Mutational analysis of a nanobody designed against a DUF4160 domain-containing protein

The surface covered by the nanobody combines a helical face, an adjoining strand and a short loop of the target, a DUF4160 domain-containing protein from Alphaproteobacteria. All structures and binding effects described here are computed rather than measured, and may be mistaken.

Target sequence: MPTVLTIRNIRVAIYTNDHPPPHVHALKGNQAEARFKLNCPEGPVELWDHEGFRLSELNEISAAITDHLGDICRKWREIHG

Starting nanobody sequence: QVQLVESGGGLVQAGDSLRLSCAASGRTDSIKQMAWFRQAPGKEREFVAAIFWDDGSTYYADSVRGRFTISKDNAKNTVNLRMNSLKSEDTAIYYCAALDILLLVEKELRKNAAYWGQGTQVTVSS

Folding the sequences together gives this model.
């Protein structure tokens, strides 16, 4: 699972065994998980589902994915494309 | 389609409270998120608060955190903004917005709102 971002103890990754639409997983250990739909190439980055995260954490993750969206969308296409 | 109508604006004194309401009508079953924005004269429309329709999760602009509360009616067709400790800087036209997706980035909410109300004026005199 290629990591595309790290935010302290939160890892954002593309799962290699995954399917369209383009999306990423945010993980805080085994205690929290969220999926974000990328809507490549331009966004908007959309919260798909989540468990265990506080909303402030989800906001921070979404902003970080948005800031790197071009690179993350390109990586998705390299892996799944 | 969805129509949004704001109400509750008016003239108040600094330190007062106001409650704004936004009633949604039409095909409201597609709404996933609602938000309040505001626009003061000569300024850009800025984010105030948002609420996820299904689970009621909320988030706020830093300028209103701790003073304003966004909430939804159990009937699922109305969102409210309780504004406490009002300041002259809160003077603006307040707009309700609805989205059919869940967004967490303020500028993306503004860009991607599917529906807007006409606004309600709030004026805070010192």
């Amino acid at each position: 699972m290629p990591t595309v971002l790290t935010i302290r103890n939160i890892r954002v990754a593309i799962y290699t065994n995954d399917h369209p639409p383009p999306h990423v997983h945010a993980l805080k250990g085994n205690q929290a998980e969220a999926r974000f739909k990328l809507n490549c190439p331009e966004g908007p980055v959309e919260l798909w589902d989540h468990e265990g995260f506080r909303l402030s954490e989800l906001n921070e993750i979404s902003a970080a994915i948005t800031d790197h969206l071009g690179d993350i969308c390109r990586k998705w296409r390299e892996i799944h494309g | 389609q969805v129509q949004l109508v704001e109400s509750g604006g008016g003239l108040v004194q600094a330190g007062d409270s106001l409650r704004l309401s936004c009633a949604a009508s039409g095909r409201t079953d597609s709404i996933k998120q609602m938000a309040w924005f505001r626009q003061a004269p000569g300024k850009e429309r800025e984010f105030v608060a948002a609420i996820f329709w299904d689970d009621g999760s909320t988030y706020y602009a830093d300028s209103v955190r701790g003073r304003f509360t966004i909430s939804k009616d159990n009937a699922k067709n109305t969102v409210n903004l309780r504004m406490n400790s009002l300041k002259s800087e809160d003077t603006a036209i307040y707009y309700c917005a609805a989205l059919d997706i869940l967004l967490l980035v303020e500028k993306e909410l503004r860009k991607n709102a599917a529906y807007w109300g006409q606004g309600t004026q709030v004026t805070v005199s010192s």

Numbering runs sequentially along each chain and follows no antibody scheme. The target presents L55, L58, N59, S62, A63 and T66 on the helical face, E46 and L47 on the strand, and P44 and V45 in the loop. The nanobody meets this surface mostly through CDR3, with CDR2 gathered around target L55. Each mutant is made from, and compared with, the best design so far, called the template.

(1) E108N is flagged for a possible large loss of affinity. In the template, E108 of CDR3 rests against target P44, whereas the mutant cannot be placed on the target with confidence. Asparagine is both shorter and uncharged, and this mutant alone cannot show which difference matters.

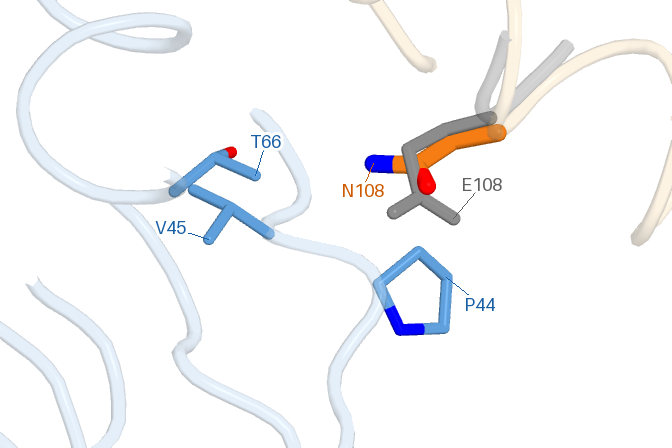
E108N near target P44, V45 and T66, with the old side chain in gray, the new one in orange and target residues in blue. Throughout, dashed lines are the polar contacts of just the one model drawn; the text counts only contacts that most of the models share.

(2) The L102Y variant's predicted affinity for the target decreases sharply. L102 in CDR3 forms a backbone-to-backbone hydrogen bond with target L47, and with tyrosine no reliable binding mode emerges. Tyrosine has the same backbone groups, so its bulky ring may be what prevents a close approach to the strand.

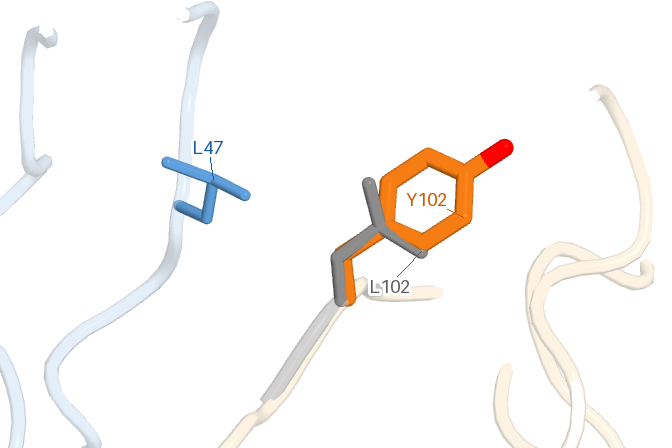
L102Y beside target L47.

(3) As a result of Y59E/L103Y, much of the modelled affinity is lost. Y59 of CDR2 lies against target L55, and L103 of CDR3 against target P44 and E46; the mutant's position is uncertain. A charge beside a leucine and a larger ring beside the loop could each be unfavorable, but their effects are not separated here.

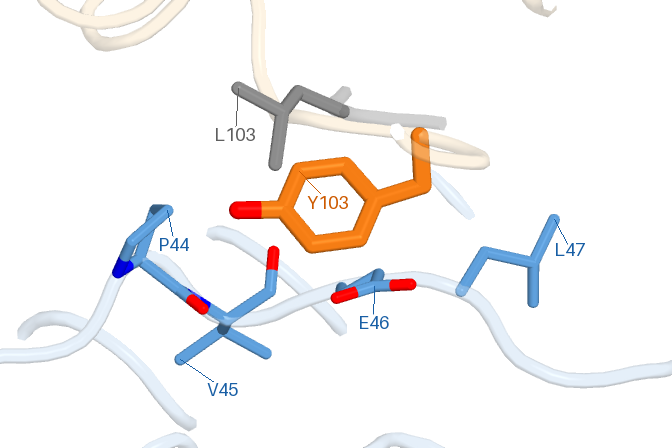
L103Y with target P44, V45, E46 and L47, the variant superposed on the earlier design's pose.

(4) S57T/L104G draws a flag for a possible steep drop in affinity. S57 in CDR2 touches target L55, while L104 in CDR3 nestles among target L47, L55, L58, N59 and S62. The mutant yields no dependable complex. Glycine removes a well-surrounded hydrophobic side chain and loosens the backbone, a plausible cause, although threonine may also contribute.

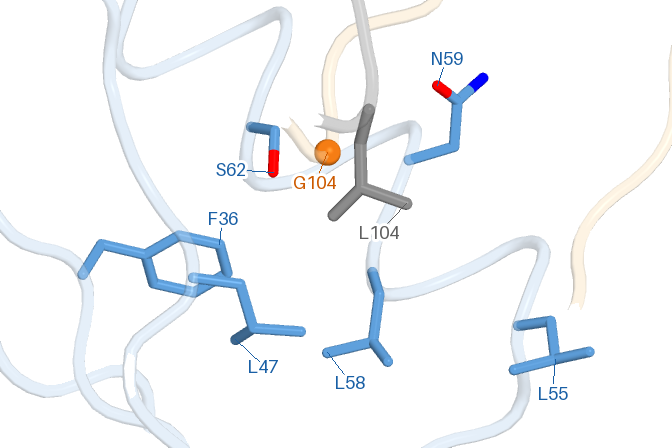
L104G among target F36, L47, L55, L58, N59 and S62.

(5) The K32Y variant's computed affinity falls substantially. K32 lies in CDR1 and has no consistent contact with the target, yet the tyrosine mutant no longer docks convincingly. The contacts do not explain this result.

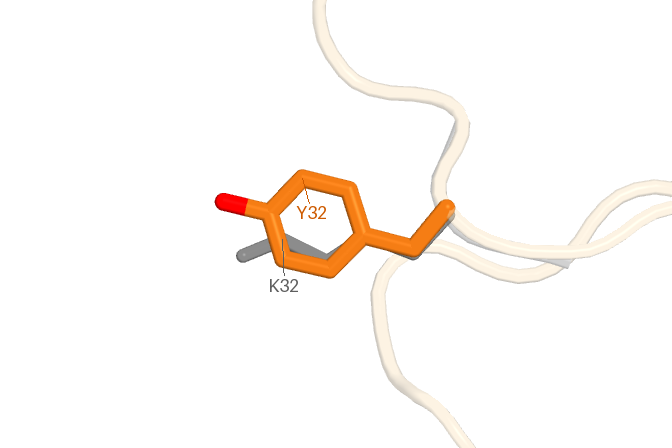
K32Y, with no target residue near enough to be drawn.

(6) With N112S, a large share of the predicted affinity is lost. N112 in CDR3 leans on target P44, and the serine mutant has no well-defined placement. The smaller side chain may fail to reach the proline or to support the shape of CDR3.

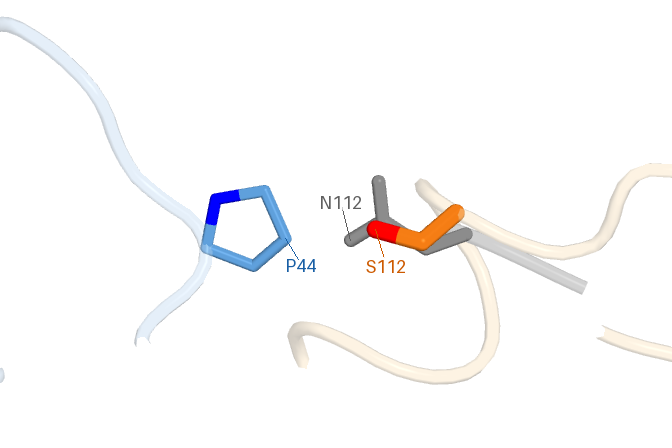
N112S next to target P44.

(7) L104F is flagged for a possible major loss of affinity. The contacts of L104 with target L47, L55, L58, N59 and S62 give way to an unresolved binding mode. Phenylalanine is also hydrophobic, which suggests that this hollow selects for shape and suits a branched side chain better than a flat ring.

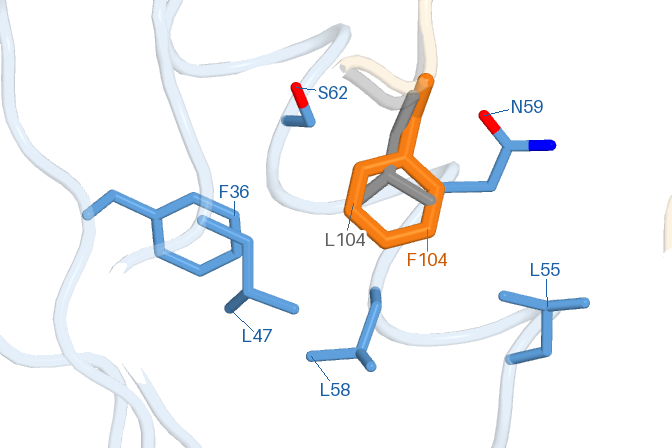
L104F surrounded by target F36, L47, L55, L58, N59 and S62.

(8) The E108D variant's predicted affinity increases. D108 rests on target P44 as glutamate did. Elsewhere, nanobody L102 adds packing against target L47, and nanobody V105 loses contact with target A63. Aspartate is close in size to the asparagine of mutant 1, so the negative charge seems to matter, although no charged partner appears among its contacts. E108D is carried into the template.

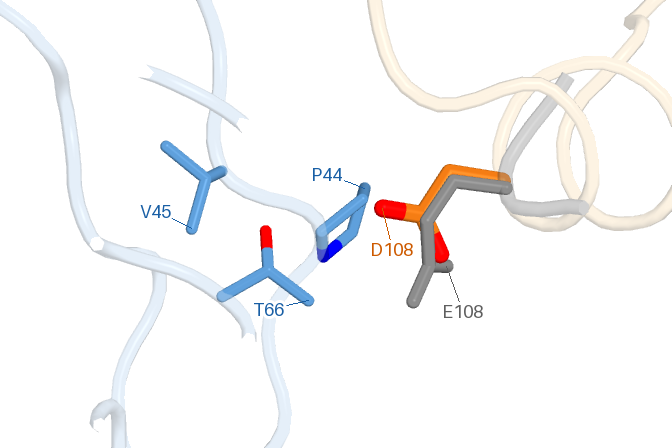
E108D near target P44, V45 and T66.

(9) As a result of L102Y, now on the D108 template, modelled affinity is largely lost. L102 here both hydrogen bonds to target L47 through the backbone and packs against it, while the mutant again lacks a trustworthy placement. The repeat supports the inference that the strand edge accommodates tyrosine poorly.

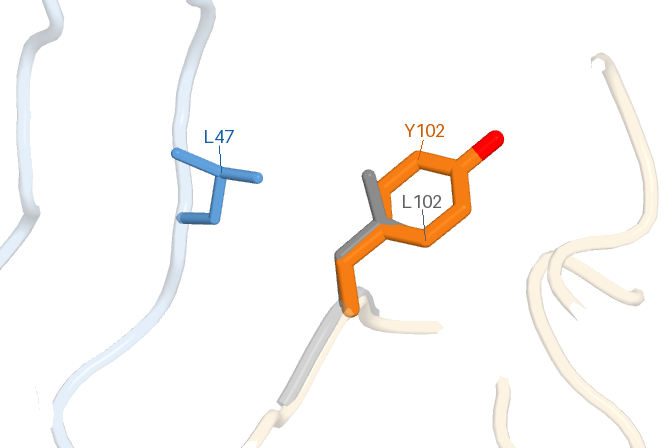
L102Y alongside target L47.

(10) V105L is flagged for a possible gain in affinity. V105 in CDR3 reaches only target S62, whereas leucine spans target S62, A63 and T66. Neighboring nanobody L104 also gains a backbone hydrogen bond to target N59. The extra carbon probably lets the side chain cover the small residues of this helical face and seat the loop more snugly. V105L joins the template.

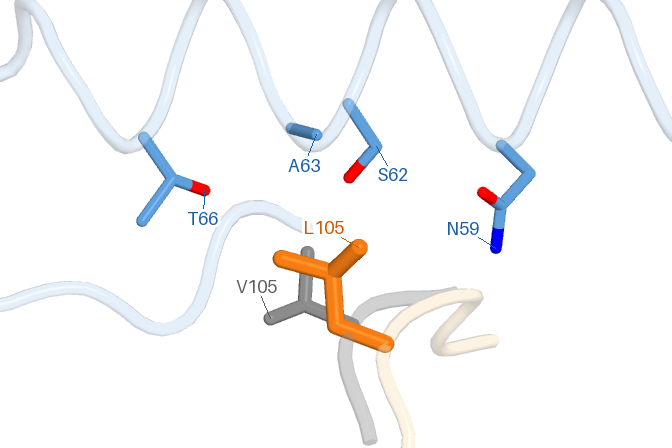
V105L against target N59, S62, A63 and T66.

(11) The L105G variant's expected affinity decreases greatly. In place of the leucine's contacts with target S62, A63 and T66, glycine only grazes target N59. Nanobody L104 also parts from target L47 and L55, and nanobody S57 from target L55. The side chain at position 105 therefore appears to steady the wider interface as well as covering the helix.

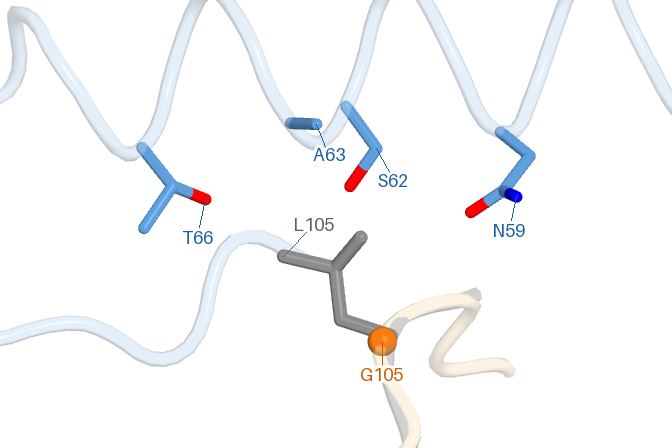
L105G opposite target N59, S62, A63 and T66.

(12) As a result of Y59F/I101K, predicted affinity is gained. F59 keeps the contact with target L55, and K101 in CDR3 lies against target E46 as isoleucine did. Phenylalanine offers the leucine a wholly nonpolar ring, and lysine brings a positive charge near a glutamate, though no salt bridge is evident. Neither mutation can be credited alone, and both enter the template.

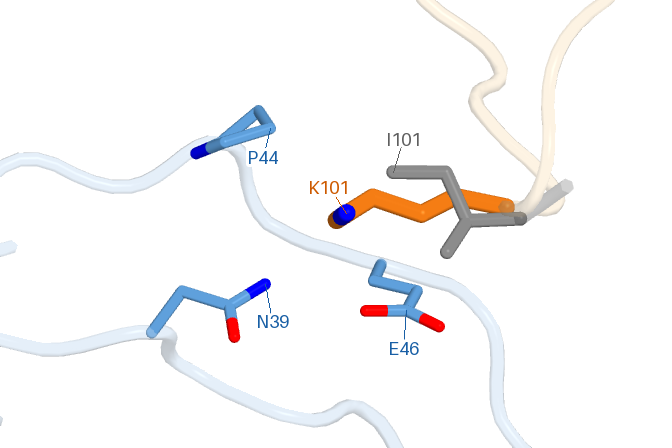
I101K with target N39, P44 and E46.

(13) F59L/L103F raises a flag for a possible large decline in affinity. L59 still touches target L55, and F103 adds target V45 to the leucine's contacts with target P44 and E46. Nanobody N112, however, loses its contact with target P44. Either the smaller side chain at 59 or the larger one at 103 could be responsible.

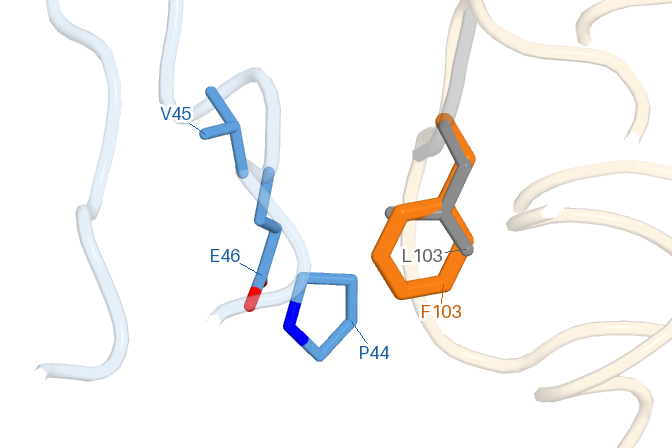
L103F beside target P44, V45 and E46.

(14) The L103F variant's computed affinity drops steeply. F103 again gains target V45 while nanobody N112 separates from target P44, so the ring seems to crowd the target loop at its neighbor's expense. This mutation is enough to account for mutant 13, leaving the effect of F59L unknown. An aromatic ring here may also have hurt mutant 3.

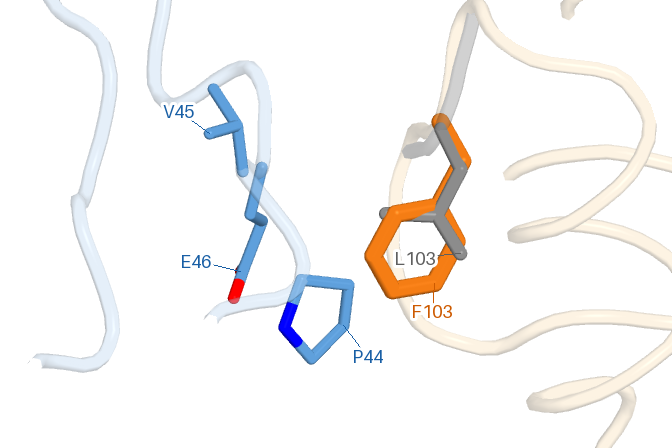
L103F near target P44, V45 and E46.

(15) With N112I, predicted affinity is lost by a wide margin. Isoleucine keeps the contact with target P44, but nanobody L105 no longer meets target S62. A branched, nonpolar residue here may reshape CDR3 enough to disturb its fit on the helix.

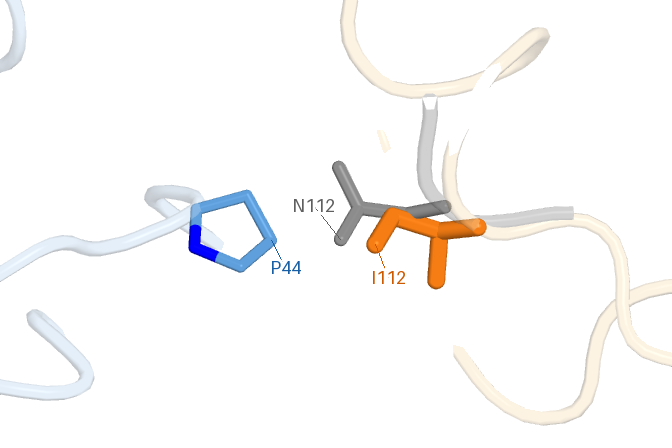
N112I beside target P44.

(16) L104F, made on the current template, is flagged for a possible loss of affinity. The ring retains the contacts with target L55, L58, N59 and S62 and reaches target L47, but the backbone hydrogen bond to target N59 disappears. Nanobody F52 also loses target L47, and nanobody L105 loses target S62. The penalty is milder than in mutant 7, but again suggests that the ring fits poorly.

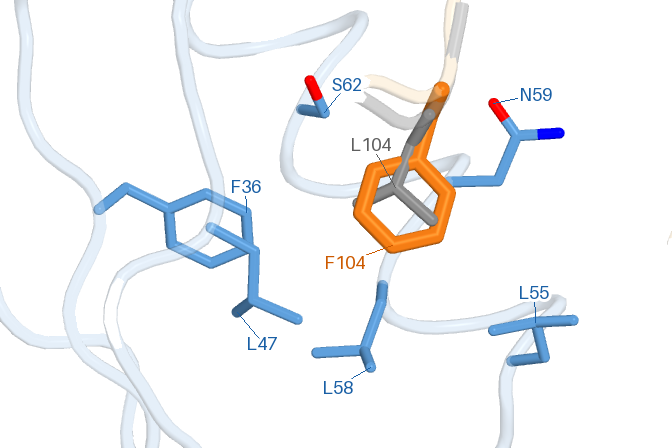
L104F among target F36, L47, L55, L58, N59 and S62.

(17) The S57D variant's predicted affinity is roughly maintained. Serine sits against target L55, whereas aspartate only brushes it. This contact probably contributes little, and the charge may remain exposed to solvent. The template keeps S57.

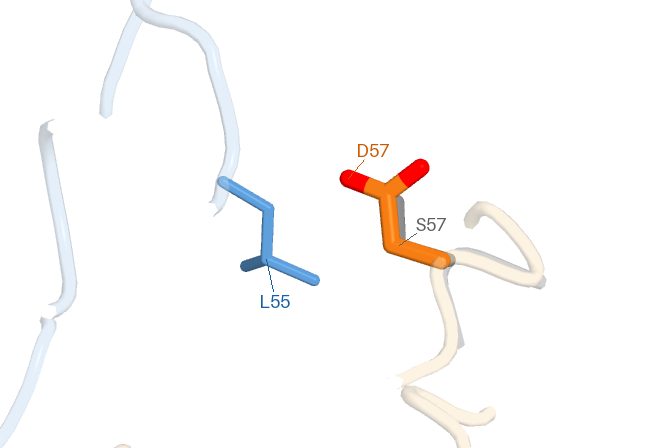
S57D next to target L55.

(18) As a result of N112Q, modelled affinity is lost. Glutamine touches target P44 just as asparagine does, so the contacts give no explanation. Together with the serine and isoleucine mutants, this suggests that both the length and the polar amide of asparagine suit the position.

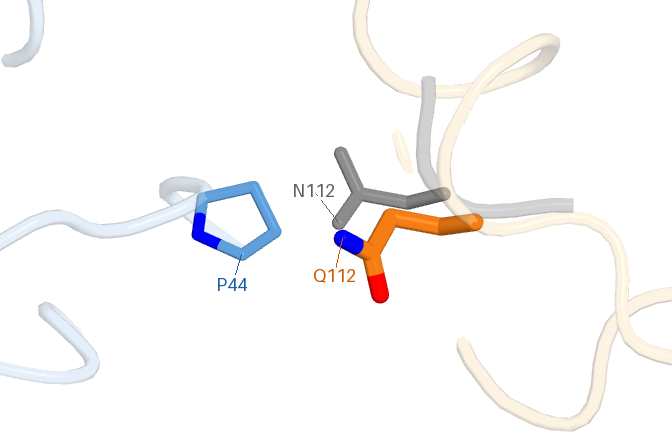
N112Q against target P44.

The best design is mutant 12, which carries Y59F/I101K/V105L/E108D relative to the start. It is predicted to bind far better than the starting nanobody, and its interface is modelled with confidence.

Final nanobody sequence: QVQLVESGGGLVQAGDSLRLSCAASGRTDSIKQMAWFRQAPGKEREFVAAIFWDDGSTFYADSVRGRFTISKDNAKNTVNLRMNSLKSEDTAIYYCAALDKLLLLEKDLRKNAAYWGQGTQVTVSS

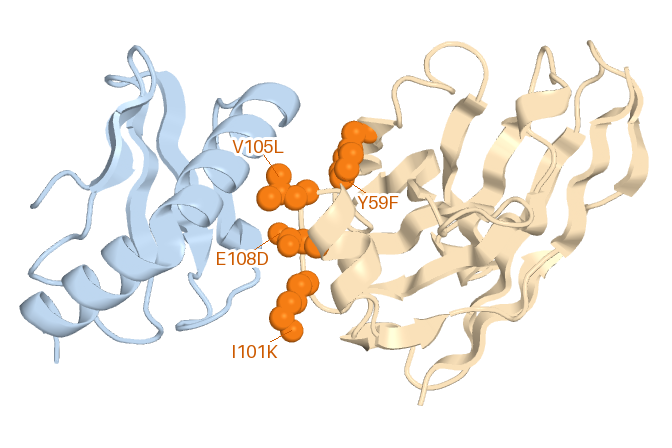
The final complex, with the target in pale blue, the nanobody in pale orange and side chains that differ from the start as orange spheres.

Against this target, the predictions favor a run of four leucines in CDR3. L102 pairs its backbone with target L47, and L103 covers target P44 and E46. L104 settles among target L55, L58, N59 and S62, while L105 extends across target S62, A63 and T66. Around this core, the models prefer a short acidic residue at nanobody position 108 and asparagine at 112, both against target P44. They also favor, as a pair, nanobody F59 on target L55 and K101 beside target E46. Nanobody F52 touches target L47 and L55 but is untested, and position 57 tolerates serine or aspartate.

The predictions argue against aromatic rings at nanobody positions 102 to 104, even where they add contacts, and against glycine at 105 and probably 104. They likewise disfavor asparagine at 108, serine, isoleucine or glutamine at 112, and tyrosine in place of K32, despite its lack of steady contact with the target.